# Editing an antibody Fv against a protein adenylyltransferase

The starting design is a 233-residue antibody Fv, modelled against a protein adenylyltransferase with its heavy chain supplying most of the interface.

Target sequence: MNDRIEIAKKFAKTIKSDDIKLIMLFGSVARGEDTEESDIDILIVSPNADDLRYKINRIAVDIILEKDEVISPHLMTEEHFNKTKNNPFLTNVLNEGVVIG

Starting design: VH: QVQLVQSGAEVKKPGASVKVSCKASGYTSNKYSINWMRQAPGQGLEWMGWIIEILDLSTYADKFQGRVTFTLDTSISTAYMELSRLRSDDTAVYYCARGALKKRRGIPDKWGQGTLVTVSS VL: DVVMTQSPLSLPVTLGQPASISCRSSQSLLGIEGDNRLHWYLQKPGQSPQLLIYLASKRDWGVPDRFSGSGSGTDFTLKISRVEAEDVGVYYCMQLLQLPITFGQGTKLEIK

A model of the two together, with the target as the first chain:
Amino acid sequence: MNDRIEIAKKFAKTIKSDDIKLIMLFGSVARGEDTEESDIDILIVSPNADDLRYKINRIAVDIILEKDEVISPHLMTEEHFNKTKNNPFLTNVLNEGVVIG
Amino acid sequence: QVQLVQSGAEVKKPGASVKVSCKASGYTSNKYSINWMRQAPGQGLEWMGWIIEILDLSTYADKFQGRVTFTLDTSISTAYMELSRLRSDDTAVYYCARGALKKRRGIPDKWGQGTLVTVSS
Amino acid sequence: DVVMTQSPLSLPVTLGQPASISCRSSQSLLGIEGDNRLHWYLQKPGQSPQLLIYLASKRDWGVPDRFSGSGSGTDFTLKISRVEAEDVGVYYCMQLLQLPITFGQGTKLEIK
């Protein structure tokens, strides 16, 4: 079994740029409850999220091919993040998640 | 068990387009690739590309870039391949194939029955 | 692109005898985790291809144990220990170390 936290951190390092304001691991991997079939949930906040989507998703393919792990990227704009950070989804992510970039 | 059922055979003239459907039945998820391959009469298998729903990403082999488009209608569990500006050497059986992303890394592990597309004037 | 070269392209075999198919890649298929990203498919007459062997040596579900795969790096072999009538068809090797997915030319196995 792969070290999914380490994979998530390496993914974050690979995509990191001045355009990305926050990268958080969340979901079952962050809770330590992941199973063999779990994917790796990652929140990515950027003012340019729509422009980064293709590039980030191509890097996620590389992880499937190299590591047999599925990143589930959740991209949102900084504006959307700030407007909805008190809603149930982001409240959960912020409570359980781990900043990795 | 997942089954992939493709649309029926098509006869097209050069310059036309064709759209082949590939409907998944049984258990489905967004953690699969849908691959498209073709096989010209008496020849081998050729990968055209794939689409991955969870990543919202299509990848096309260079030979087909600009002529092929993959789409998904997730509400009816159906993938589509559209090939435009057809020519006679596009005559082939076209296959869709599912590849599990976990444990299979997206390699084709379940194939549709194939769709014969004949391009003739 | 990774070029996959099979030999022989035509393989007549006597029923009950062994068969062996070679696949050679233009670059190593060894992944960073030490697994070989080489796979084998069988296309029986009039049928779609079916996965036989993945990661060079692992049999897919329901594949009889008379099929075995071996090899590493650039040289791979599929063996059938005792050919049966239902083994007739075209065998393809395929790689997914990197995109695009590429197949060998195929080896047509026939009973002579």
């Amino acid at each position: 079994m792969n070290d999914r936290i380490e994979i998530a951190k390496k993914f974050a390092k690979t995509i990191k740029s001045d355009d990305i304001k926050l990268i958080m691991l969340f979901g079952s991997v962050a809770r330590g409850e992941d199973t063999e079939e779990s994917d790796i949930d990652i929140l990515i906040v950027s003012p340019n999220a729509d422009d980064l989507r293709y590039k980030i998703n191509r890097i996620a393919v590389d992880i499937i091919l190299e590591k047999d792990e599925v990143i589930s990227p959740h991209l949102m704009t900084e504006e959307h993040f700030n407007k909805t950070k008190n809603n149930p989804f982001l409240t959960n992510v912020l409570n359980e998640g781990v900043v990795i970039g | 068990q997942v089954q992939l059922v493709q649309s029926g055979a098509e006869v097209k003239k050069p310059g036309a387009s064709v759209k082949v459907s590939c409907k998944a039945s049984g258990y489905t998820s967004n953690k699969y690739s849908i691959n498209w391959m073709r096989q010209a009469p008496g020849q081998g298998l050729e990968w055209m590309g794939w689409i991955i729903e969870i990543l919202d990403l299509s990848t096309y082999a260079d030979k087909f870039q600009g002529r092929v488009t993959f789409t998904l209608d997730t509400s009816i569990s159906t993938a589509y391949m559209e090939l435009s500006r057809l020519r006679s050497d596009d005559t082939a059986v076209y296959y869709c194939a599912r590849g599990a992303l976990k444990k299979r890394r997206g390699i084709p592990d379940k194939w549709g029955q194939g769709t014969l597309v004949t391009v003739s004037s | 692109d990774v070029v996959m070269t099979q030999s022989p392209l035509s393989l007549p075999v006597t029923l009950g005898q062994p068969a062996s198919i070679s696949c050679r890649s233009s670059q190593s298929l060894l992944g960073i985790e030490g697994d070989n990203r080489l796979h084998w498919y069988l296309q029986k007459p009039g049928q779609s291809p079916q996965l036989l062997i993945y990661l060079a040596s692992k049999r897919d579900w329901g594949v009889p144990d008379r099929f075995s795969g071996s090899g590493s790096g650039t040289d791979f072999t599929l063996k059938i220990s005792r050919v049966e009538a239902e083994d007739v068809g075209v065998y393809y090797c395929m790689q997914l170390l990197q995109l695009p997915i590429t197949f060998g030319q195929g080896t047509k196995l026939e009973i002579k």

All structures and effects of edits described here are computed predictions rather than measurements. Numbering is sequential along each chain; binder residues are labelled heavy or light, and all others belong to the target.

CDR-H2 lies along the target helix around N57 and reaches V70 and P73. CDR-H3 meets I64 and the acidic loops bearing E36, D68 and E69, while CDR-H1 pairs with D39. The light chain covers the helix end, from L65 to K67. This is the first working design.

## Step 1: heavy K31Y and heavy K102W

Two lysines become aromatic. Heavy K31 forms a salt bridge with D39; heavy K102 forms one with E69 and also contacts V70 and the D68 backbone. Introduced into the working design, the edits produce a large predicted loss in binding.

The tyrosine hydrogen-bonds to D39, and the tryptophan shifts to E37. Losing two charge pairs on an acidic surface is the likely cost, though neither edit is isolated. Both are dropped.

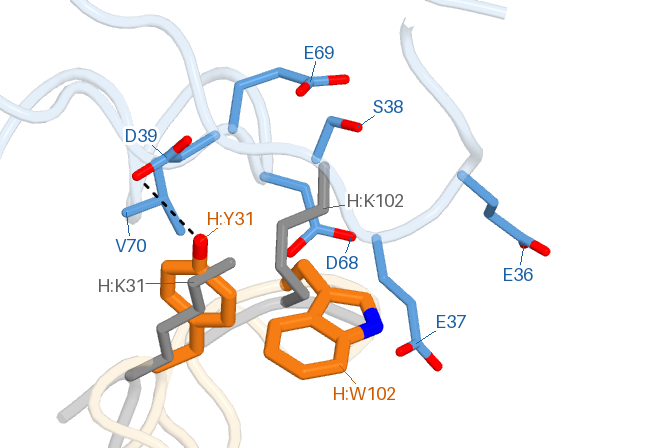
Heavy K31Y and heavy K102W near target E37, D39 and E69, with old side chains gray, new ones orange and target residues blue. Only one of the repeated predictions is pictured each time, with dashes for its possible hydrogen bonds; the text follows the consensus of the predictions, so the two can differ.

## Step 2: heavy L55D

Aspartate replaces heavy L55, which rests against N57, A60 and P73 and makes a backbone hydrogen bond to N57. The predicted effect is unfavorable, and leucine stays.

Aspartate pairs with R53 but gives up the leucine's contacts, and heavy L57 leaves target Y54 and R58. A salt bridge apparently cannot replace packing on this largely nonpolar patch.

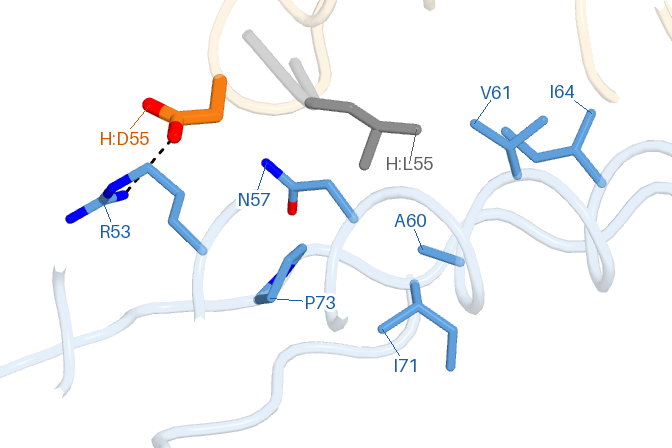
Heavy L55D beside target R53, N57, A60 and P73.

## Step 3: light I32D and light E33M

Light I32 only grazes E66 and K67, while light E33 lies against K67. With aspartate and methionine in their places, predicted binding is better than that of the working design, and both edits are kept.

Methionine retains the K67 contact, and heavy R105 gains packing on L65 while losing a bond to the E66 backbone. Methionine may suit the hydrocarbon stem of K67, but light D32 sits near the like-charged E66, so the contacts explain the gain poorly.

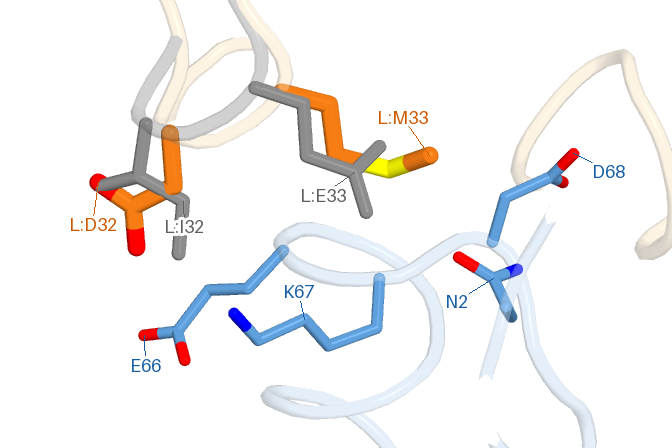
Light I32D and light E33M near target E66, K67 and D68.

## Step 4: heavy K103R and light R37H

Heavy K103 has a salt bridge to E36 and a backbone hydrogen bond to D68; light R37 bonds to the backbone of L65 and E66. Changing them to arginine and histidine seems not to matter for predicted binding, and neither edit is kept.

Heavy R103 pairs with both E36 and E37, whereas light H37 scarcely reaches L65. The effects may cancel, or both may be small.

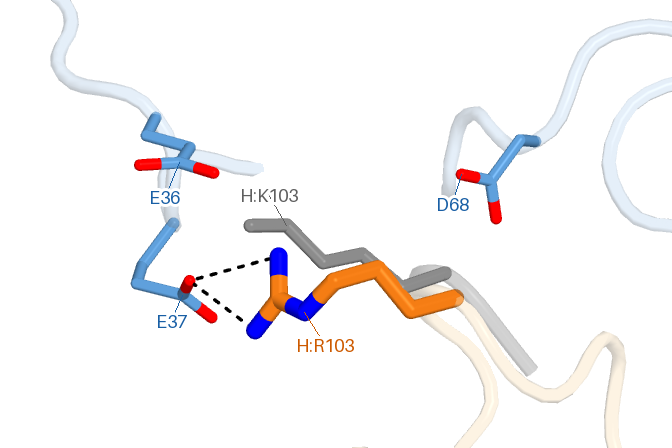
Heavy K103R with target E36, E37 and D68.

## Step 5: heavy R104Y and light D32G

Tyrosine replaces heavy R104, which only brushes D68, and glycine replaces light D32 beside E66. This variant's modelled binding is weaker than that of the working design, so it is set aside.

The tyrosine stays peripheral, and the glycine makes no lasting contact. Neighboring heavy K103 loses its bonds to E36 and D68, suggesting a disturbed CDR-H3, although added flexibility in CDR-L1 could also contribute.

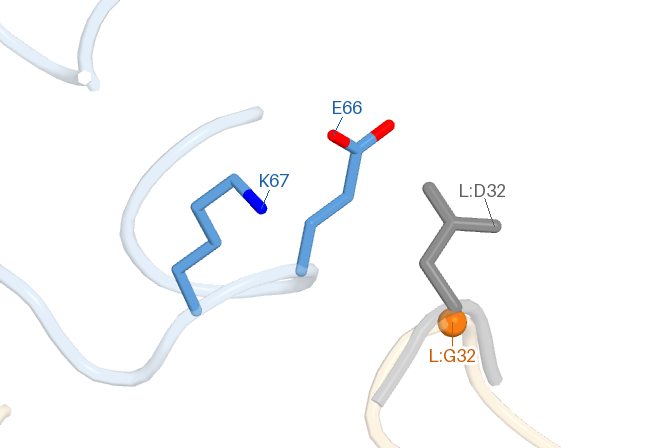
Light D32G near target E66 and K67.

## Step 6: light K58N

Light K58, in CDR-L2, has no stable contact with the target. Asparagine here is expected to leave affinity intact. It makes no stable contact either, consistent with a position outside the interface, and the working design keeps lysine.

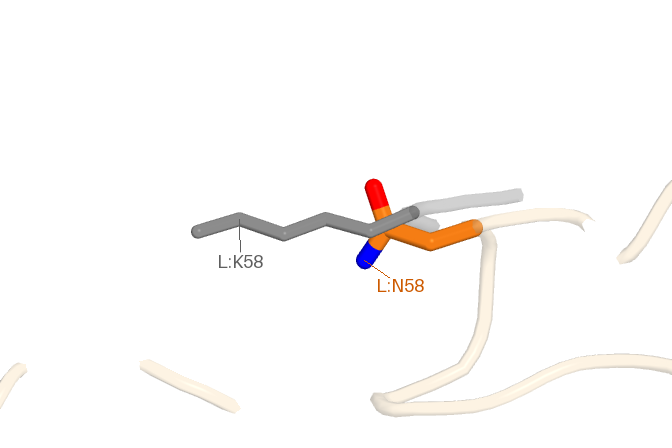
Light K58N, with no target residue close enough to draw.

## Step 7: heavy K103R and light D32K

Heavy K103, which contacts E36 and D68, again becomes arginine, now with a charge reversal at light D32 beside E66. Together the edits produce a predicted loss in binding and are dropped.

Light K32 gains a salt bridge to E66, heavy R103 switches from E36 to E37, and heavy R105 comes off I64. That lost packing may outweigh the new charge pair, but the cause is unresolved.

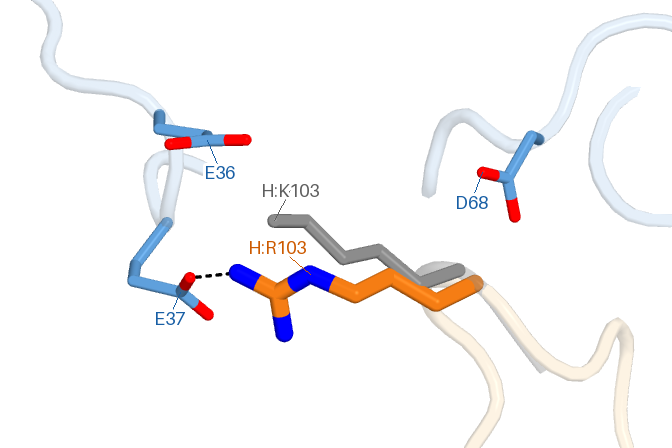
Heavy K103R beside target E36, E37 and D68.

## Step 8: heavy L57I

Isoleucine replaces heavy L57, which lies against target Y54, N57 and R58. The edit has essentially no predicted effect and is not adopted.

Isoleucine keeps those partners and adds V61, while heavy L55 loses packing on N57. The helix seems to accommodate either aliphatic shape.

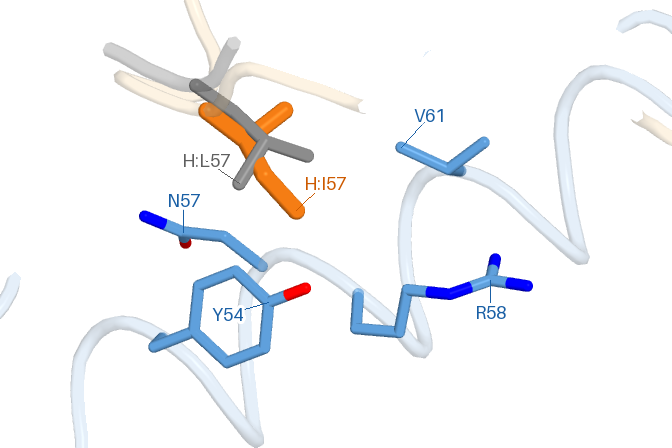
Heavy L57I against target Y54, N57, R58 and V61.

## Step 9: heavy K103G and light R37K

Glycine removes the heavy K103 side chain that pairs with E36, and lysine replaces light R37 at the backbone of L65 and E66. Predicted binding is about equal to that of the working design, which stays unchanged.

Glycine preserves the backbone bond to D68. Light K37 still bonds to L65 and forms a salt bridge with E66. The E36 pairing therefore appears dispensable, at least alongside these new contacts.

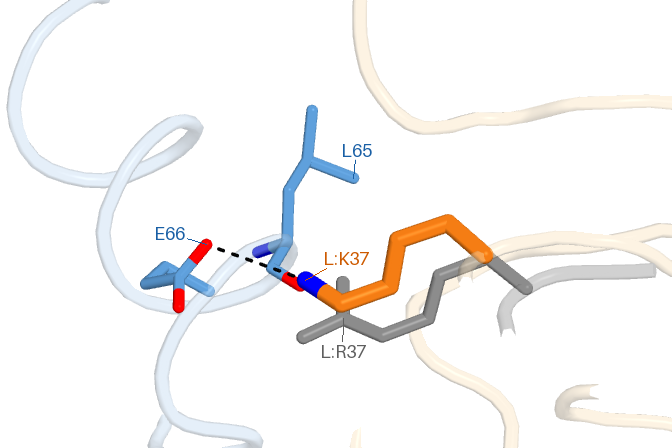
Light R37K beside target L65 and E66.

## Step 10: heavy K31Y and heavy R105K

Heavy K31 pairs with D39 and bonds to the E37 backbone. Heavy R105 lies across I64, L65 and D68 and bonds to the L65 backbone. Replacing them with tyrosine and lysine seems to hurt predicted binding severely, and both edits are dropped.

Tyrosine contacts D39 and V70, while lysine turns to E66 and D68, abandoning I64 and L65. Both variants containing heavy K31Y fare badly, which hints that the D39 salt bridge matters, but each carries a second plausible cause.

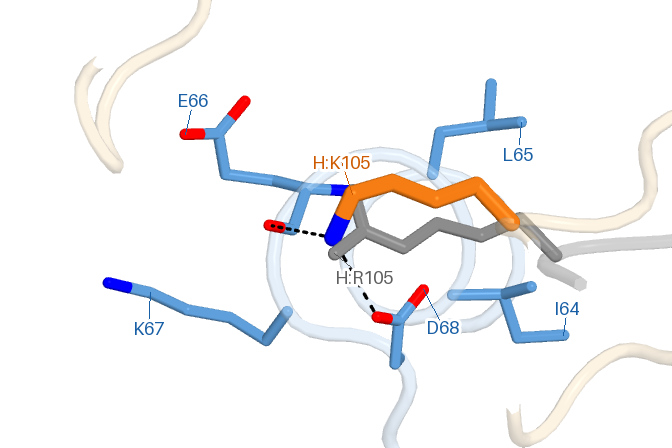
Heavy R105K near target I64, L65, E66 and D68.

## Step 11: heavy I54Y and heavy L57I

Heavy I54, resting on V70 and S72, becomes tyrosine. Heavy L57, against target Y54, N57 and R58, again becomes isoleucine. This variant's computed binding is stronger, and it becomes the working design.

Heavy Y54 packs against V70 and I71 and hydrogen-bonds to the backbone of I71, a strand residue. Heavy I57 and heavy I52 now reach V61, and heavy W50 meets L65. Because heavy L57I alone is neutral, the tyrosine probably drives the gain, perhaps in cooperation with the isoleucine.

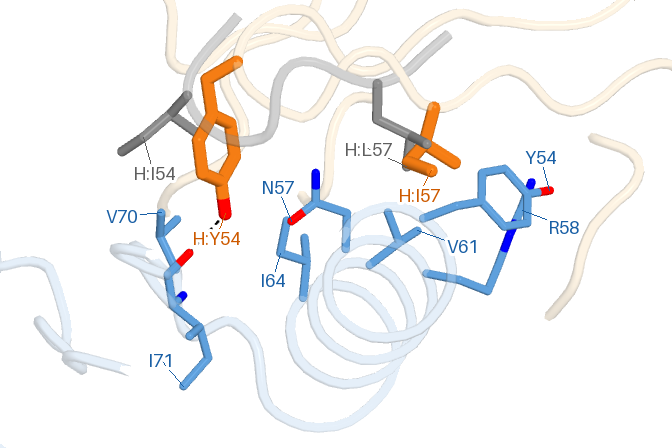
Heavy I54Y and heavy L57I with target R58, V61, V70 and I71.

## Step 12: heavy I52T and heavy R104N

Heavy I52 sits on V61, and heavy R104 has only marginal contact with D68. Threonine and asparagine at these positions are expected to lower affinity sharply and are not kept.

Threonine hardly reaches V61, and asparagine has no steady partner. Heavy K103 also loses its D68 bond, and light L96 leaves L65. Poorer nonpolar coverage of the helix, a shifted CDR-H3, or both could be responsible.

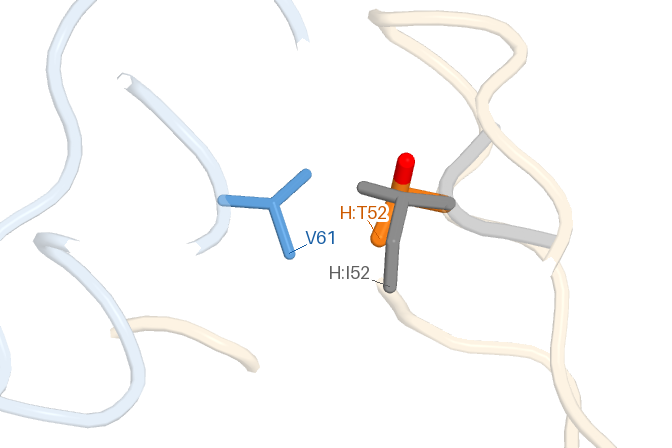
Heavy I52T beside target V61.

## Step 13: heavy L55D and light M33H

Aspartate replaces heavy L55 on N57, A60 and P73, and histidine replaces light M33 on K67 and D68. In the working design, the pair produces a large predicted loss in binding and is discarded.

Aspartate merely skims R53 and N57, and other CDR-H2 contacts with R58, V61 and L65 disappear. Histidine retains K67. Given step 2, the aspartate is the likelier cause, apparently loosening the whole loop.

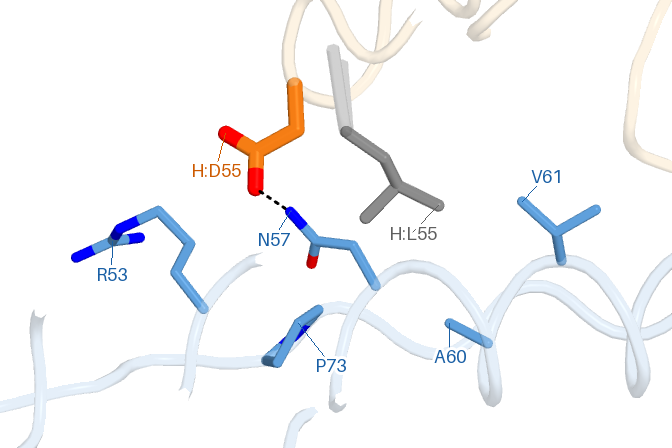
Heavy L55D near target R53, N57, A60 and P73.

## Step 14: heavy E53H

Histidine replaces heavy E53, a CDR-H2 residue with no persistent target contact. The predicted effect is favorable, and the edit is carried forward.

Histidine has no persistent contact either. Heavy Y54 loses packing on I71 and heavy S58 loses a backbone bond to R58, so the contacts do not explain the gain. Removing a negative charge near an acidic target is one possibility.

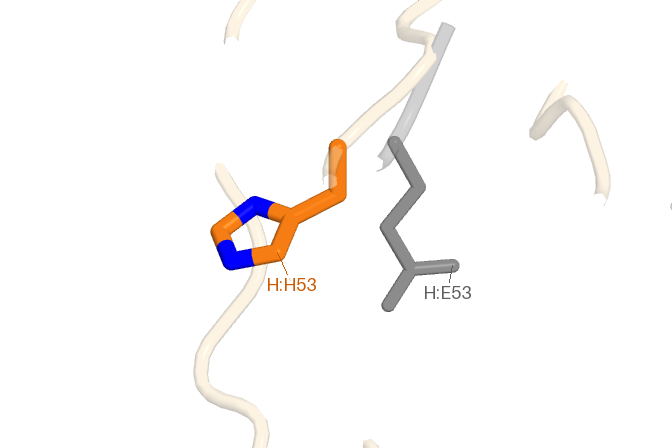
Heavy E53H, with no target residue near enough to show.

## Step 15: heavy Y54I

Heavy Y54, which touches V70 and bonds to the I71 backbone, reverts to isoleucine. Predicted binding is far worse than that of the working design, so tyrosine stays.

Isoleucine still touches V70, but its side chain cannot make the hydrogen bond. Heavy W50 leaves L65, heavy I57 leaves V61, and heavy K31 leaves V70. This single edit isolates the tyrosine's contribution and suggests that it helps seat its neighbors.

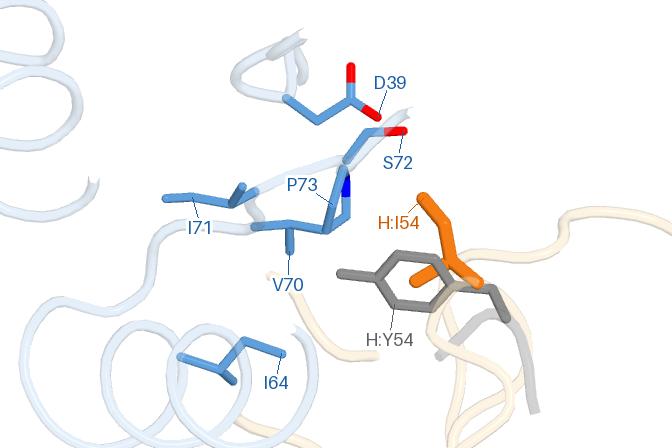
Heavy Y54I with target V70, I71 and S72.

## Step 16: light D32S and light M33L

Light D32 lies near E66, and light M33 rests on K67 and D68. Exchanging them for serine and leucine seems to make little difference to predicted binding, and the working design is retained.

Serine bonds to the E66 backbone, and leucine keeps only K67. This edge of the interface appears to tolerate more than one combination of small polar and nonpolar residues.

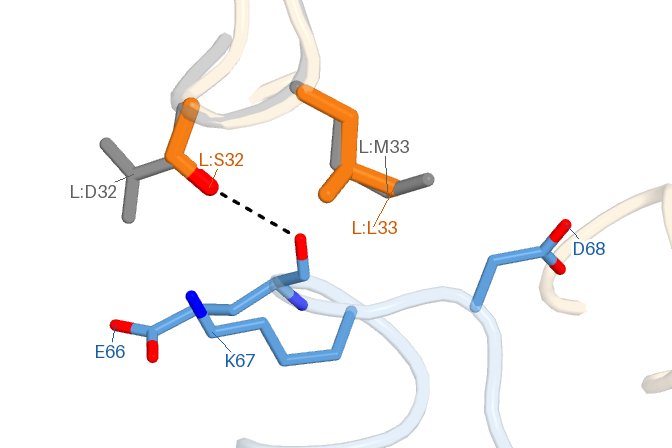
Light D32S and light M33L beside target E66, K67 and D68.

## Step 17: heavy L55T

The smaller, uncharged threonine replaces heavy L55 on N57, A60 and P73. This variant's modelled binding is much weaker than that of the working design, and leucine is kept.

Threonine holds N57 and touches V61 but misses A60 and P73, while CDR-H3 loses contacts with E36, I64 and D68. Since both threonine and aspartate do worse, this site probably needs nonpolar bulk and reach, beyond simply an absence of charge.

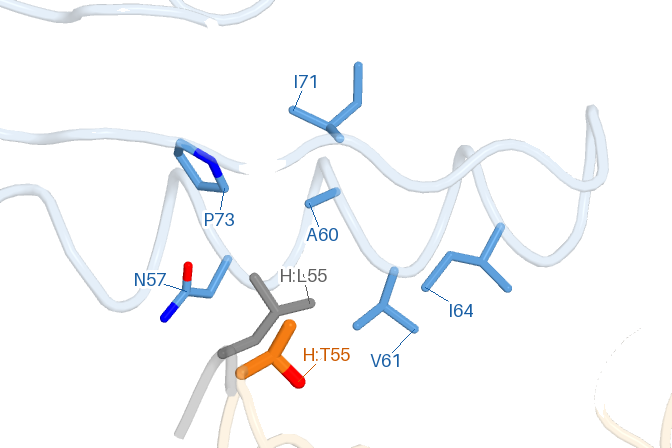
Heavy L55T near target N57, A60, V61 and P73.

## The final design

The best design is the one reached in step 14, carrying heavy E53H, heavy I54Y, heavy L57I, light I32D and light E33M. Its predicted binding is far better than that of the start, and its interface is modelled with confidence.

Final design: VH: QVQLVQSGAEVKKPGASVKVSCKASGYTSNKYSINWMRQAPGQGLEWMGWIIHYLDISTYADKFQGRVTFTLDTSISTAYMELSRLRSDDTAVYYCARGALKKRRGIPDKWGQGTLVTVSS VL: DVVMTQSPLSLPVTLGQPASISCRSSQSLLGDMGDNRLHWYLQKPGQSPQLLIYLASKRDWGVPDRFSGSGSGTDFTLKISRVEAEDVGVYYCMQLLQLPITFGQGTKLEIK

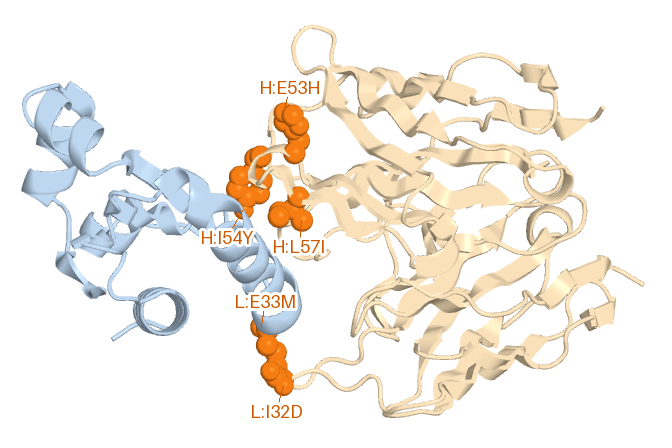
The final complex, with the target pale blue, the binder pale orange and side chains that differ from the start as orange spheres.

## What this target wants from a binder

The predictions favor a largely nonpolar CDR-H2 seated across the target's helix and strand. The clearest preferences are heavy L55, reaching A60 and P73, and heavy Y54, covering V70 and bonding to the I71 backbone. Heavy I52, heavy I57 and heavy W50 extend this surface over V61 and L65. Histidine is favored over glutamate at heavy 53, for uncertain reasons.

Around that core, the predictions favor long basic side chains: heavy K31 at D39, heavy K102 at E69, and heavy R105 across I64, L65 and D68. This evidence comes from paired edits and is less certain. Heavy 103, light 33 and light 37 accept some variation.

The changes to avoid are short polar or acidic residues at heavy 55 and loss of the tyrosine at heavy 54. Paired edits also caution against aromatics at heavy 31 and heavy 102, threonine at heavy 52, glycine or lysine at light 32, and replacing heavy R104 despite its slight contact. A new salt bridge gained at the expense of nonpolar packing is not expected to improve binding.